# Side-chain replacements in a minibinder against hydantoin racemase

The target was hydantoin racemase from Pyramidobacter.

Target sequence: MSEKKKIGLIRVLTTPDQELLQLHGRMIESCFPGLSVESRCIADQDEGIHDEASHAKALPKVLALGRAFADENVDAVYISCAGDPGVGILQRELAVPVVGAGTATAHVASAYGVSVGVLGITDDVPEEIAKILGGRIVGSLRPPQIHTTLDLFRPDAMDALAEAGCALKSKGAKLLLLACTGLATINAAPELRRRVGLPVLDPLRCAATCLWTALC

Starting binder sequence: NQEEEDRRLLQELIEEFKEESEKGDLSLREAYEMFYEKFAERLKDDKDKFIRFHYRFMQAVMEFKEEEERRR

Co-folded model of the target and the binder:
Amino acid sequence: MSEKKKIGLIRVLTTPDQELLQLHGRMIESCFPGLSVESRCIADQDEGIHDEASHAKALPKVLALGRAFADENVDAVYISCAGDPGVGILQRELAVPVVGAGTATAHVASAYGVSVGVLGITDDVPEEIAKILGGRIVGSLRPPQIHTTLDLFRPDAMDALAEAGCALKSKGAKLLLLACTGLATINAAPELRRRVGLPVLDPLRCAATCLWTALC
Amino acid sequence: NQEEEDRRLLQELIEEFKEESEKGDLSLREAYEMFYEKFAERLKDDKDKFIRFHYRFMQAVMEFKEEEERRR
């Protein structure tokens, strides 16, 4: 039995709920059985990351946790946030691979060489995604009913997401990029592929793919 | 306790979905409605539990629908 590769997963919000804490890791393990995920969250960050101030508050804690994982000899570090807090710094500092959800998804999208529609829960494209894809982004949409990750659990959320995806397709998108890990949490990609008729990139699976191909 | 009771309610809802879906194919939207109706008010002050319960429920829904497709 070959040994699994160990991933240190960093959640960028504080949660005492162990099942929620491990949710992203379990989704990764389900898709990539060669990976074993240990999940931790940063402390004193109930607000998560949603602006420049919360990002600055989270950053030193993300760095400390990444360093702790490296000291424990994990095979890689994964930061489960499309905003990619601390990803570049840890990539330069640590001897193990470091991947963030935003940059991983954007780089996977860029490999297709086509126009990309960004579907998220905010009006703006995350900075690193915009930087990587540049002019390939033909549009970015947030369904008007969806303002928070909790809105993704509304009965009409999938209809709203599919409508936004179709609008991005009409703008010339040949690929949809899901720019929020909450969209991975509800497993939106398969239904969006079916209803919109485009390839759809899920940020958790994109990051896990990058890790899996490098380590397994 | 409250956690144990909530878990029992979640399992009951999964079984209810399966039973109703066998009578007349339920859509994903209908599954979302069932979950929302059961848990939105009950878990309004515990978003962490709401999220993980929804994930668990929808995973069971998707697995059940995939099994139905294979039988047909």

All structures and binding changes reported here were predicted by a computational model, and none was observed experimentally.

## Step 1

The first replacement was I to N at position 51, in the binder's third helix, where isoleucine packed against target L20, L150 and F153. Adding it was predicted to make binding weaker. The variant could not be placed confidently, but a polar amide probably suited this hydrophobic patch poorly. The starting binder remained the parent sequence.

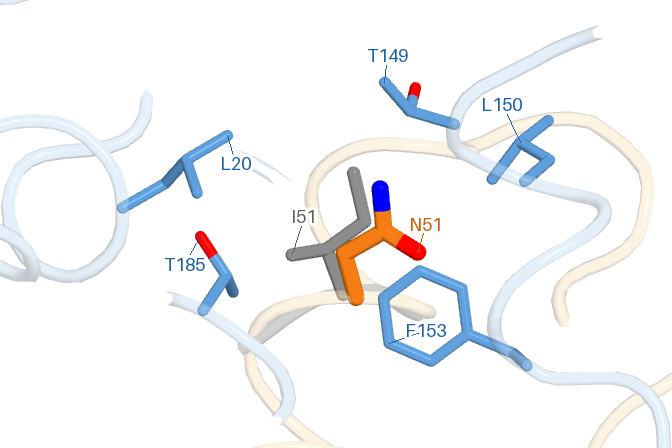
I to N at position 51, overlaid on the parent's pose near target L20, L150 and F153, with the old side chain gray, the new one orange and target residues blue. These views use one predicted model apiece and draw its polar contacts as dashes; the text goes by what most predictions agree on, which may be fewer bonds.

## Step 2

This step combined R to K at position 7, D to T at 48, R to L at 52 and Y to R at 55. In the first helix, R7 formed a salt bridge with target E19. In the third, D48 hydrogen-bonded to target T15 and lay against D17 and L20, R52 paired with target D17 and E19, and Y55 rested on target L23 and M27.

Modeling suggested that the binder lost affinity, and no reliable pose emerged. Removing a positive charge beside two acids and adding one against hydrophobic residues were both plausible causes. The set was dropped.

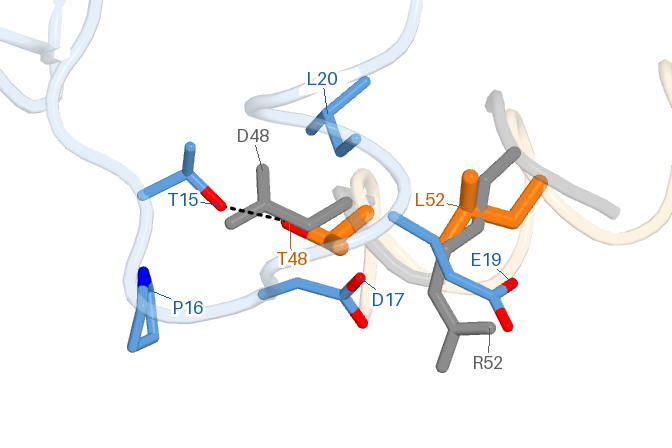
D to T at position 48 and R to L at 52, near target T15, D17, E19 and L20.

## Step 3

Two replacements fell in the second helix: R to K at position 29 and Y to R at 32. R29 had touched target D156 and formed a salt bridge with D159, while Y32 lay against target P155. The variant's predicted affinity increased greatly.

K29 kept the bridge to D159. R32 still touched P155, and also reached target M158 and paired with E191. Arginine's long hydrocarbon stem and charged tip likely suited this mixed surface, although the two replacements were not separated here. The gain came despite binder E3 now lying near the like-charged target E19. This variant became the parent sequence.

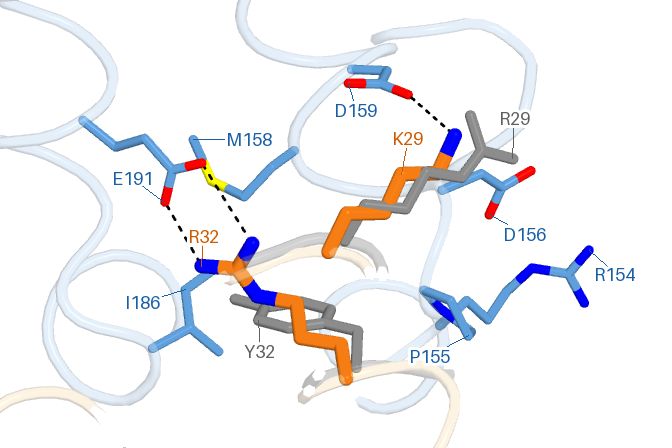
R to K at position 29 and Y to R at 32, near target P155, M158, D159 and E191.

## Step 4

The replacements were R to Y at position 7, D to Q at 48, F to I at 50 and I to F at 51. R7 had paired with target E19, D48 had hydrogen-bonded to target T15, F50 had leaned on target F153, and I51 had filled the adjoining hydrophobic patch.

Together they were predicted to make binding much weaker, and the pose was uncertain. Positions 50 and 51 stayed hydrophobic, so shape may have mattered, but the lost polar contacts could equally have been responsible. The parent sequence was kept.

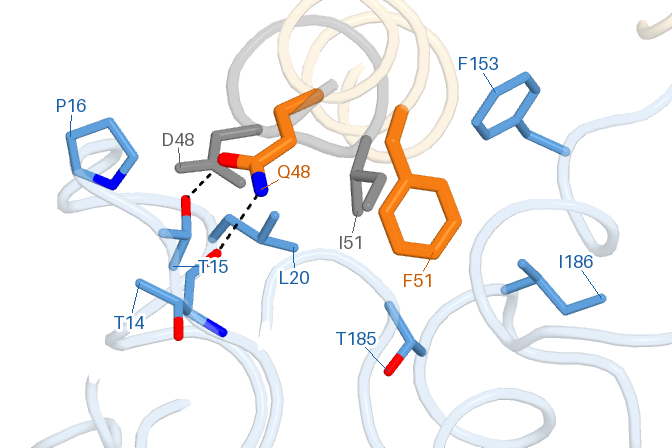
D to Q at position 48 and I to F at 51, near target T15, L20, F153 and T185.

## Step 5

E to F at position 33 was paired with H to M at 54. E33 had packed against target P155, and H54 against target F153. Modeling suggested that the binder lost much of its affinity, with no dependable placement on the target. Phenylalanine may have been too bulky beside the proline, or methionine a poor substitute for a flat ring. Neither was retained.

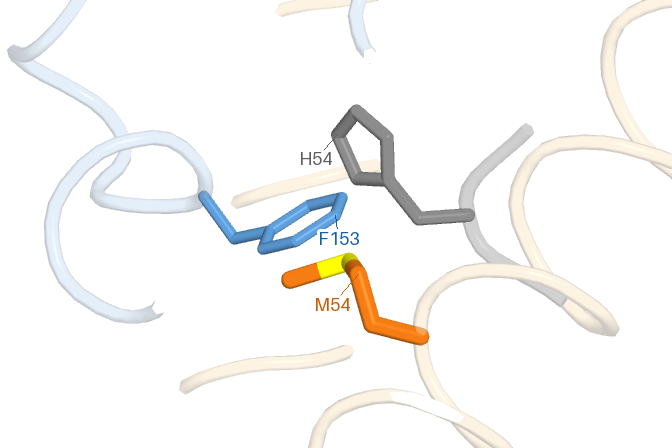
H to M at position 54, beside target F153.

## Step 6

The single replacement F to Q at position 50 changed a residue that packed against target F153. The variant's predicted affinity decreased sharply. Its pose was unresolved, but a flexible, polar glutamine probably could not reproduce the contact between two nonpolar rings. F50 stayed.

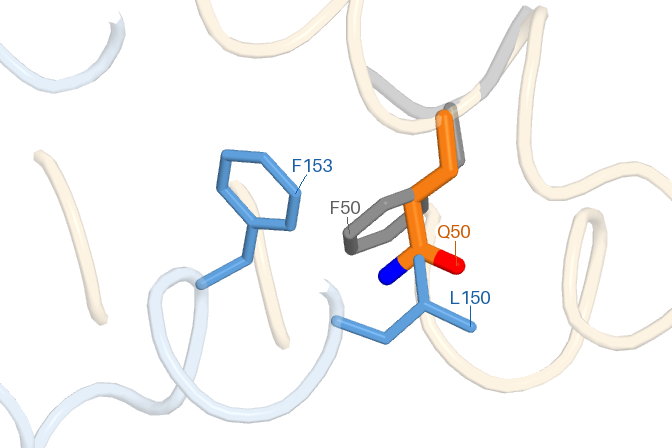
F to Q at position 50, near target L150 and F153.

## Step 7

This step joined K to G at position 29 with D to F at 48. K29 had paired with target D159, and D48 had hydrogen-bonded to target T15 while sitting close to the like-charged D17. Adding both was predicted to make binding weaker.

F48 spread across target L13, T15, P16, D17 and L20, but without the hydrogen bond, and G29 made no lasting contact. Binder R7 also lost its bridge to E19, and R32 its contact with P155. The broader packing, and the easing of repulsion at positions 3 and 48, apparently did not offset these losses. The pair was discarded.

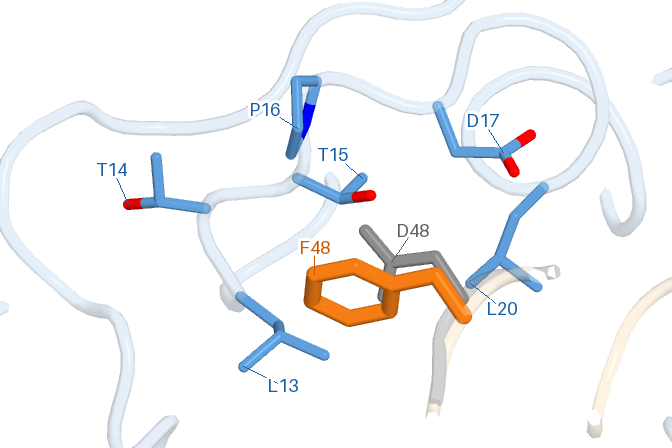
D to F at position 48, near target L13, T15, P16, D17 and L20.

## Step 8

The replacements were K to F at position 29, F to M at 50, Y to K at 55 and M to F at 62. The old residues had met target D159, F153, the L23 and M27 pair and, only faintly, N187, respectively.

Modeling suggested a large loss of affinity and gave no trustworthy pose. A salt bridge and two aromatic side chains were removed at once, so no single cause could be assigned. The parent sequence was unchanged.

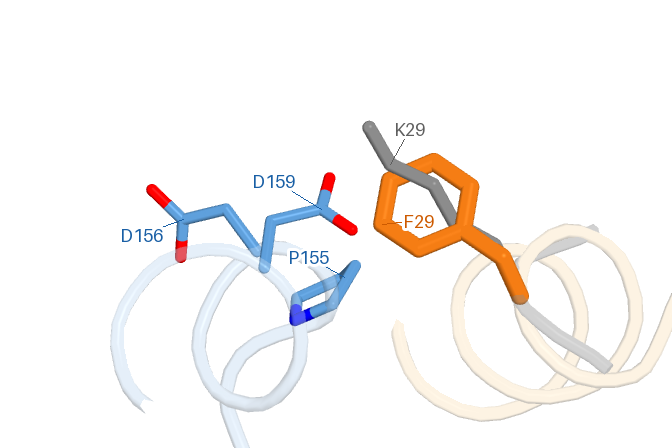
K to F at position 29, overlaid on the parent's pose near target P155, D156 and D159.

## Step 9

Y to Q at position 36 was combined with K to N at 49. Y36 had lain against target R154 and P155, while K49 just grazed target D17. The variant's predicted affinity decreased greatly, and its placement was uncertain. Losing the tyrosine's broad face against the loop seemed the likelier cause, although a positive charge near D17 also disappeared. Both were set aside.

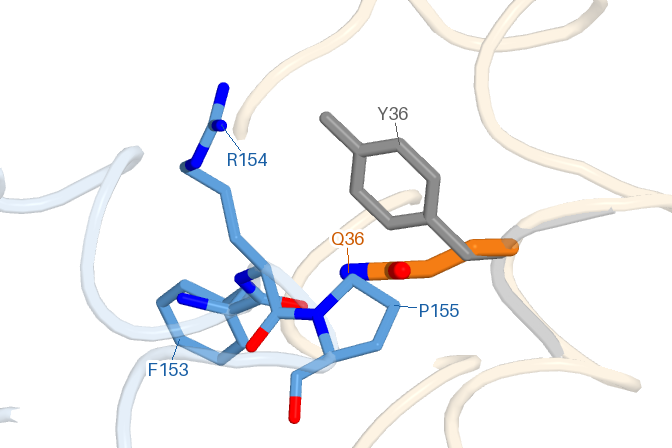
Y to Q at position 36, overlaid on the parent's pose near target F153, R154 and P155.

## Step 10

This step made E to A at position 33 and D to T at 48, changing residues that touched target P155 and the T15, D17 and L20 region, respectively. Adding them was predicted to make binding much weaker, with no well-defined pose. Alanine may have been too short to reach P155, and branched threonine may have fitted poorly beside T15. Neither was carried forward.

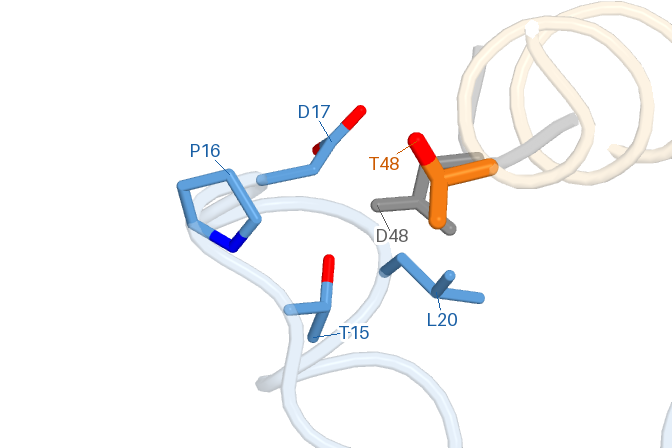
D to T at position 48, near target T15, P16, D17 and L20.

## Step 11

D to E at position 48 lengthened the side chain that hydrogen-bonded to target T15, while keeping its charge. Modeling suggested that the binder lost much of its affinity, and it could not be positioned with confidence. Since T, Q and F had also appeared here only in variants with weaker predicted binding, aspartate's exact reach and shape probably mattered. D48 was kept.

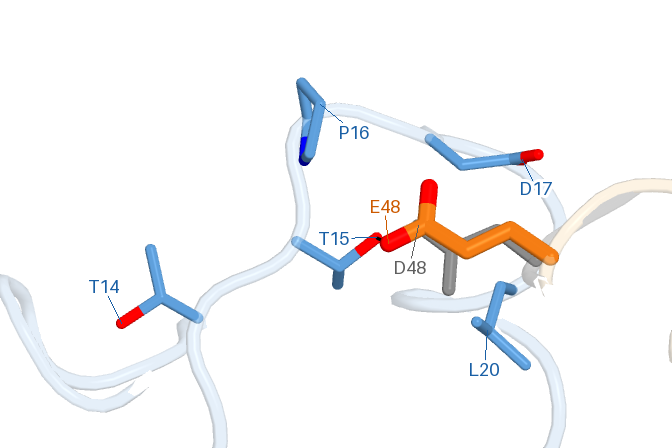
D to E at position 48, near target T15, P16, D17 and L20.

## Step 12

E to D at position 37 shortened a second-helix residue that had no stable contact with the target. The variant's predicted affinity increased. D37 made no stable contact either, so the contacts did not explain the gain. This variant became the parent sequence.

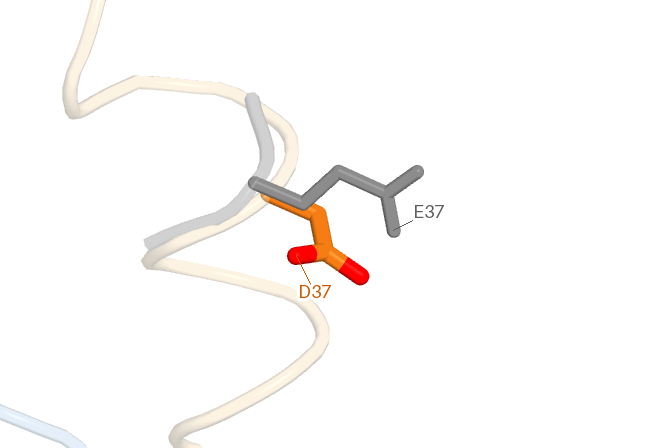
E to D at position 37, with no target residue close enough to be drawn.

## Step 13

This step combined E to K at positions 5 and 12 in the first helix with M to R at 62 and K to M at 65 in the third. None of the old residues touched the target consistently. Adding the four was predicted to make binding tighter.

Of the new residues, only R62 reached the target, packing against N187. Binder Y55 also gained a contact with target T185, and binder D46 no longer sat near the like-charged target D17. The extra packing may have helped, as may a more positive binder facing several target acids, but no replacement was isolated. All four entered the parent sequence.

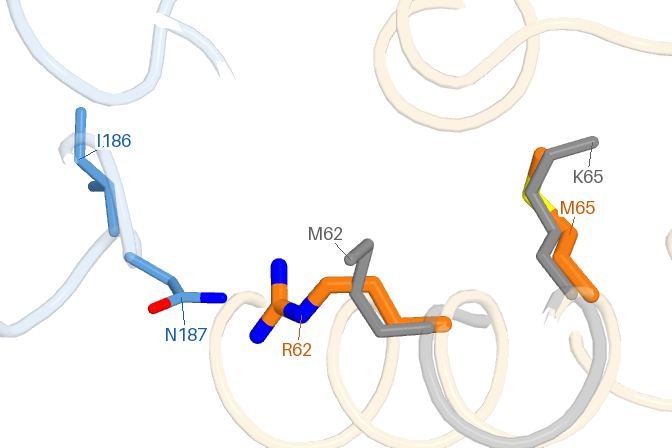
M to R at position 62 and K to M at 65, near target I186 and N187.

## Step 14

F to Y at position 50 was paired with R to D at 52. F50 had packed against target F153, and R52 had formed salt bridges with target D17 and E19. Modeling suggested that the binder lost much of its affinity.

Y50 still met F153. D52 paired with target R26, but gave up both original bridges and placed a negative charge beside E19. Binder Y36 also lost contact with target R154. The charge reversal was the likelier cause, although the tyrosine's added hydroxyl could not be excluded. The pair was dropped.

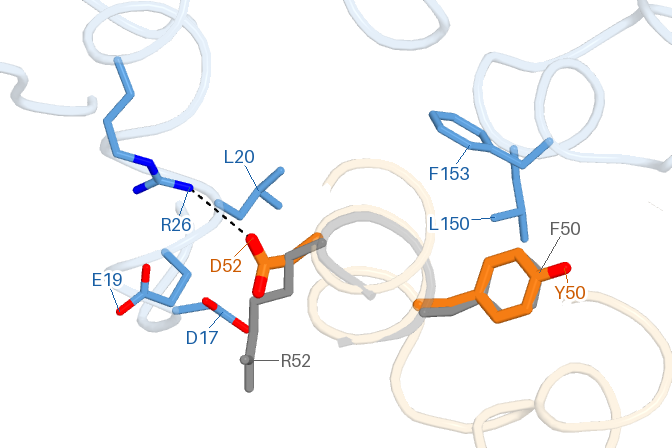
F to Y at position 50 and R to D at 52, near target D17, E19, R26 and F153.

## Step 15

E to N at position 33 changed a residue resting against target P155. The variant's predicted affinity decreased. N33 still touched P155, so the contacts offered no clear explanation. F and A had also been unfavorable here in combinations, and glutamate's length or charge may have mattered. E33 stayed.

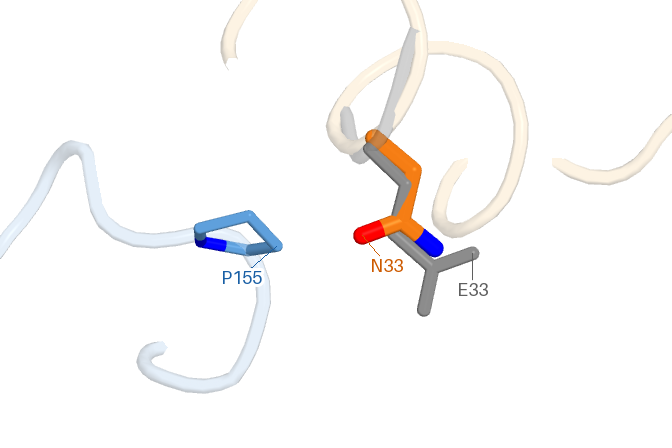
E to N at position 33, beside target P155.

## Step 16

R to Q at position 32 changed the residue that packed against target P155 and M158 and paired with E191. This replacement was predicted to make binding much weaker.

Q32 kept only the P155 contact. Binder R7 also lost its bridge to target E19, and Y55 its contact with target T185. Like the original tyrosine, glutamine lacked a positive charge for E191, which supported arginine as a major source of the predicted gain in step 3. R32 was retained.

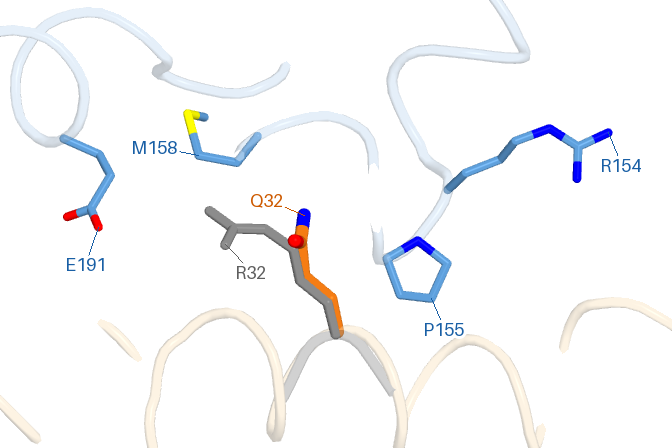
R to Q at position 32, near target P155, M158 and E191.

## The final design and the target's preferences

The best design came from step 13 and carried the replacements from steps 3, 12 and 13. It had a confidently modeled interface and was predicted to bind far more tightly than the starting binder.

Final binder sequence: NQEEKDRRLLQKLIEEFKEESEKGDLSLKEAREMFYDKFAERLKDDKDKFIRFHYRFMQAVREFMEEEERRR

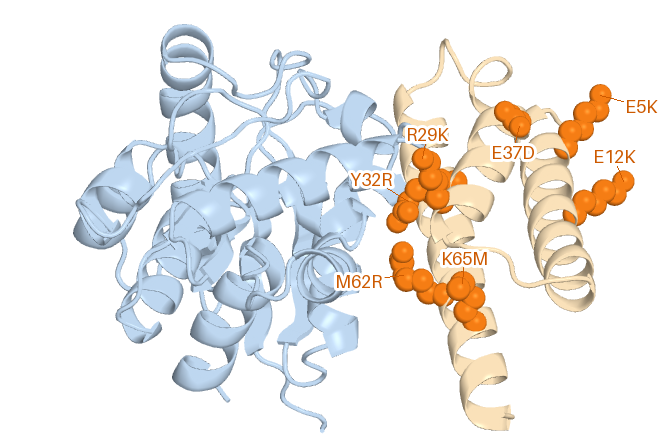
The whole final complex, with the target pale blue, the binder pale orange and side chains that differ from the start shown as orange spheres.

The predictions favored a hydrophobic center, with binder I51 against target L20, L150 and F153, and F50 against F153. Binder H54, Y55 and Y36 added rings against target F153, the L23 and M27 pair, and the R154 and P155 loop, respectively, though these three were changed only in combinations.

Around that center, the predictions favored positive side chains facing target acids. The clearest case was R32 reaching E191, accompanied by K29 at D159, R52 at D17 and E19, and R7 and R56 at E19. They also favored aspartate at position 48, hydrogen-bonded to target T15, and glutamate at 33. R62 beside target N187 was compatible with tighter predicted binding but was never tested alone.

The changes to avoid, on these predictions, were polar amides at positions 50 and 51, loss of the long positive side chain at 32, asparagine at 33, even a conservative lengthening at 48, and probably a negative charge at 52.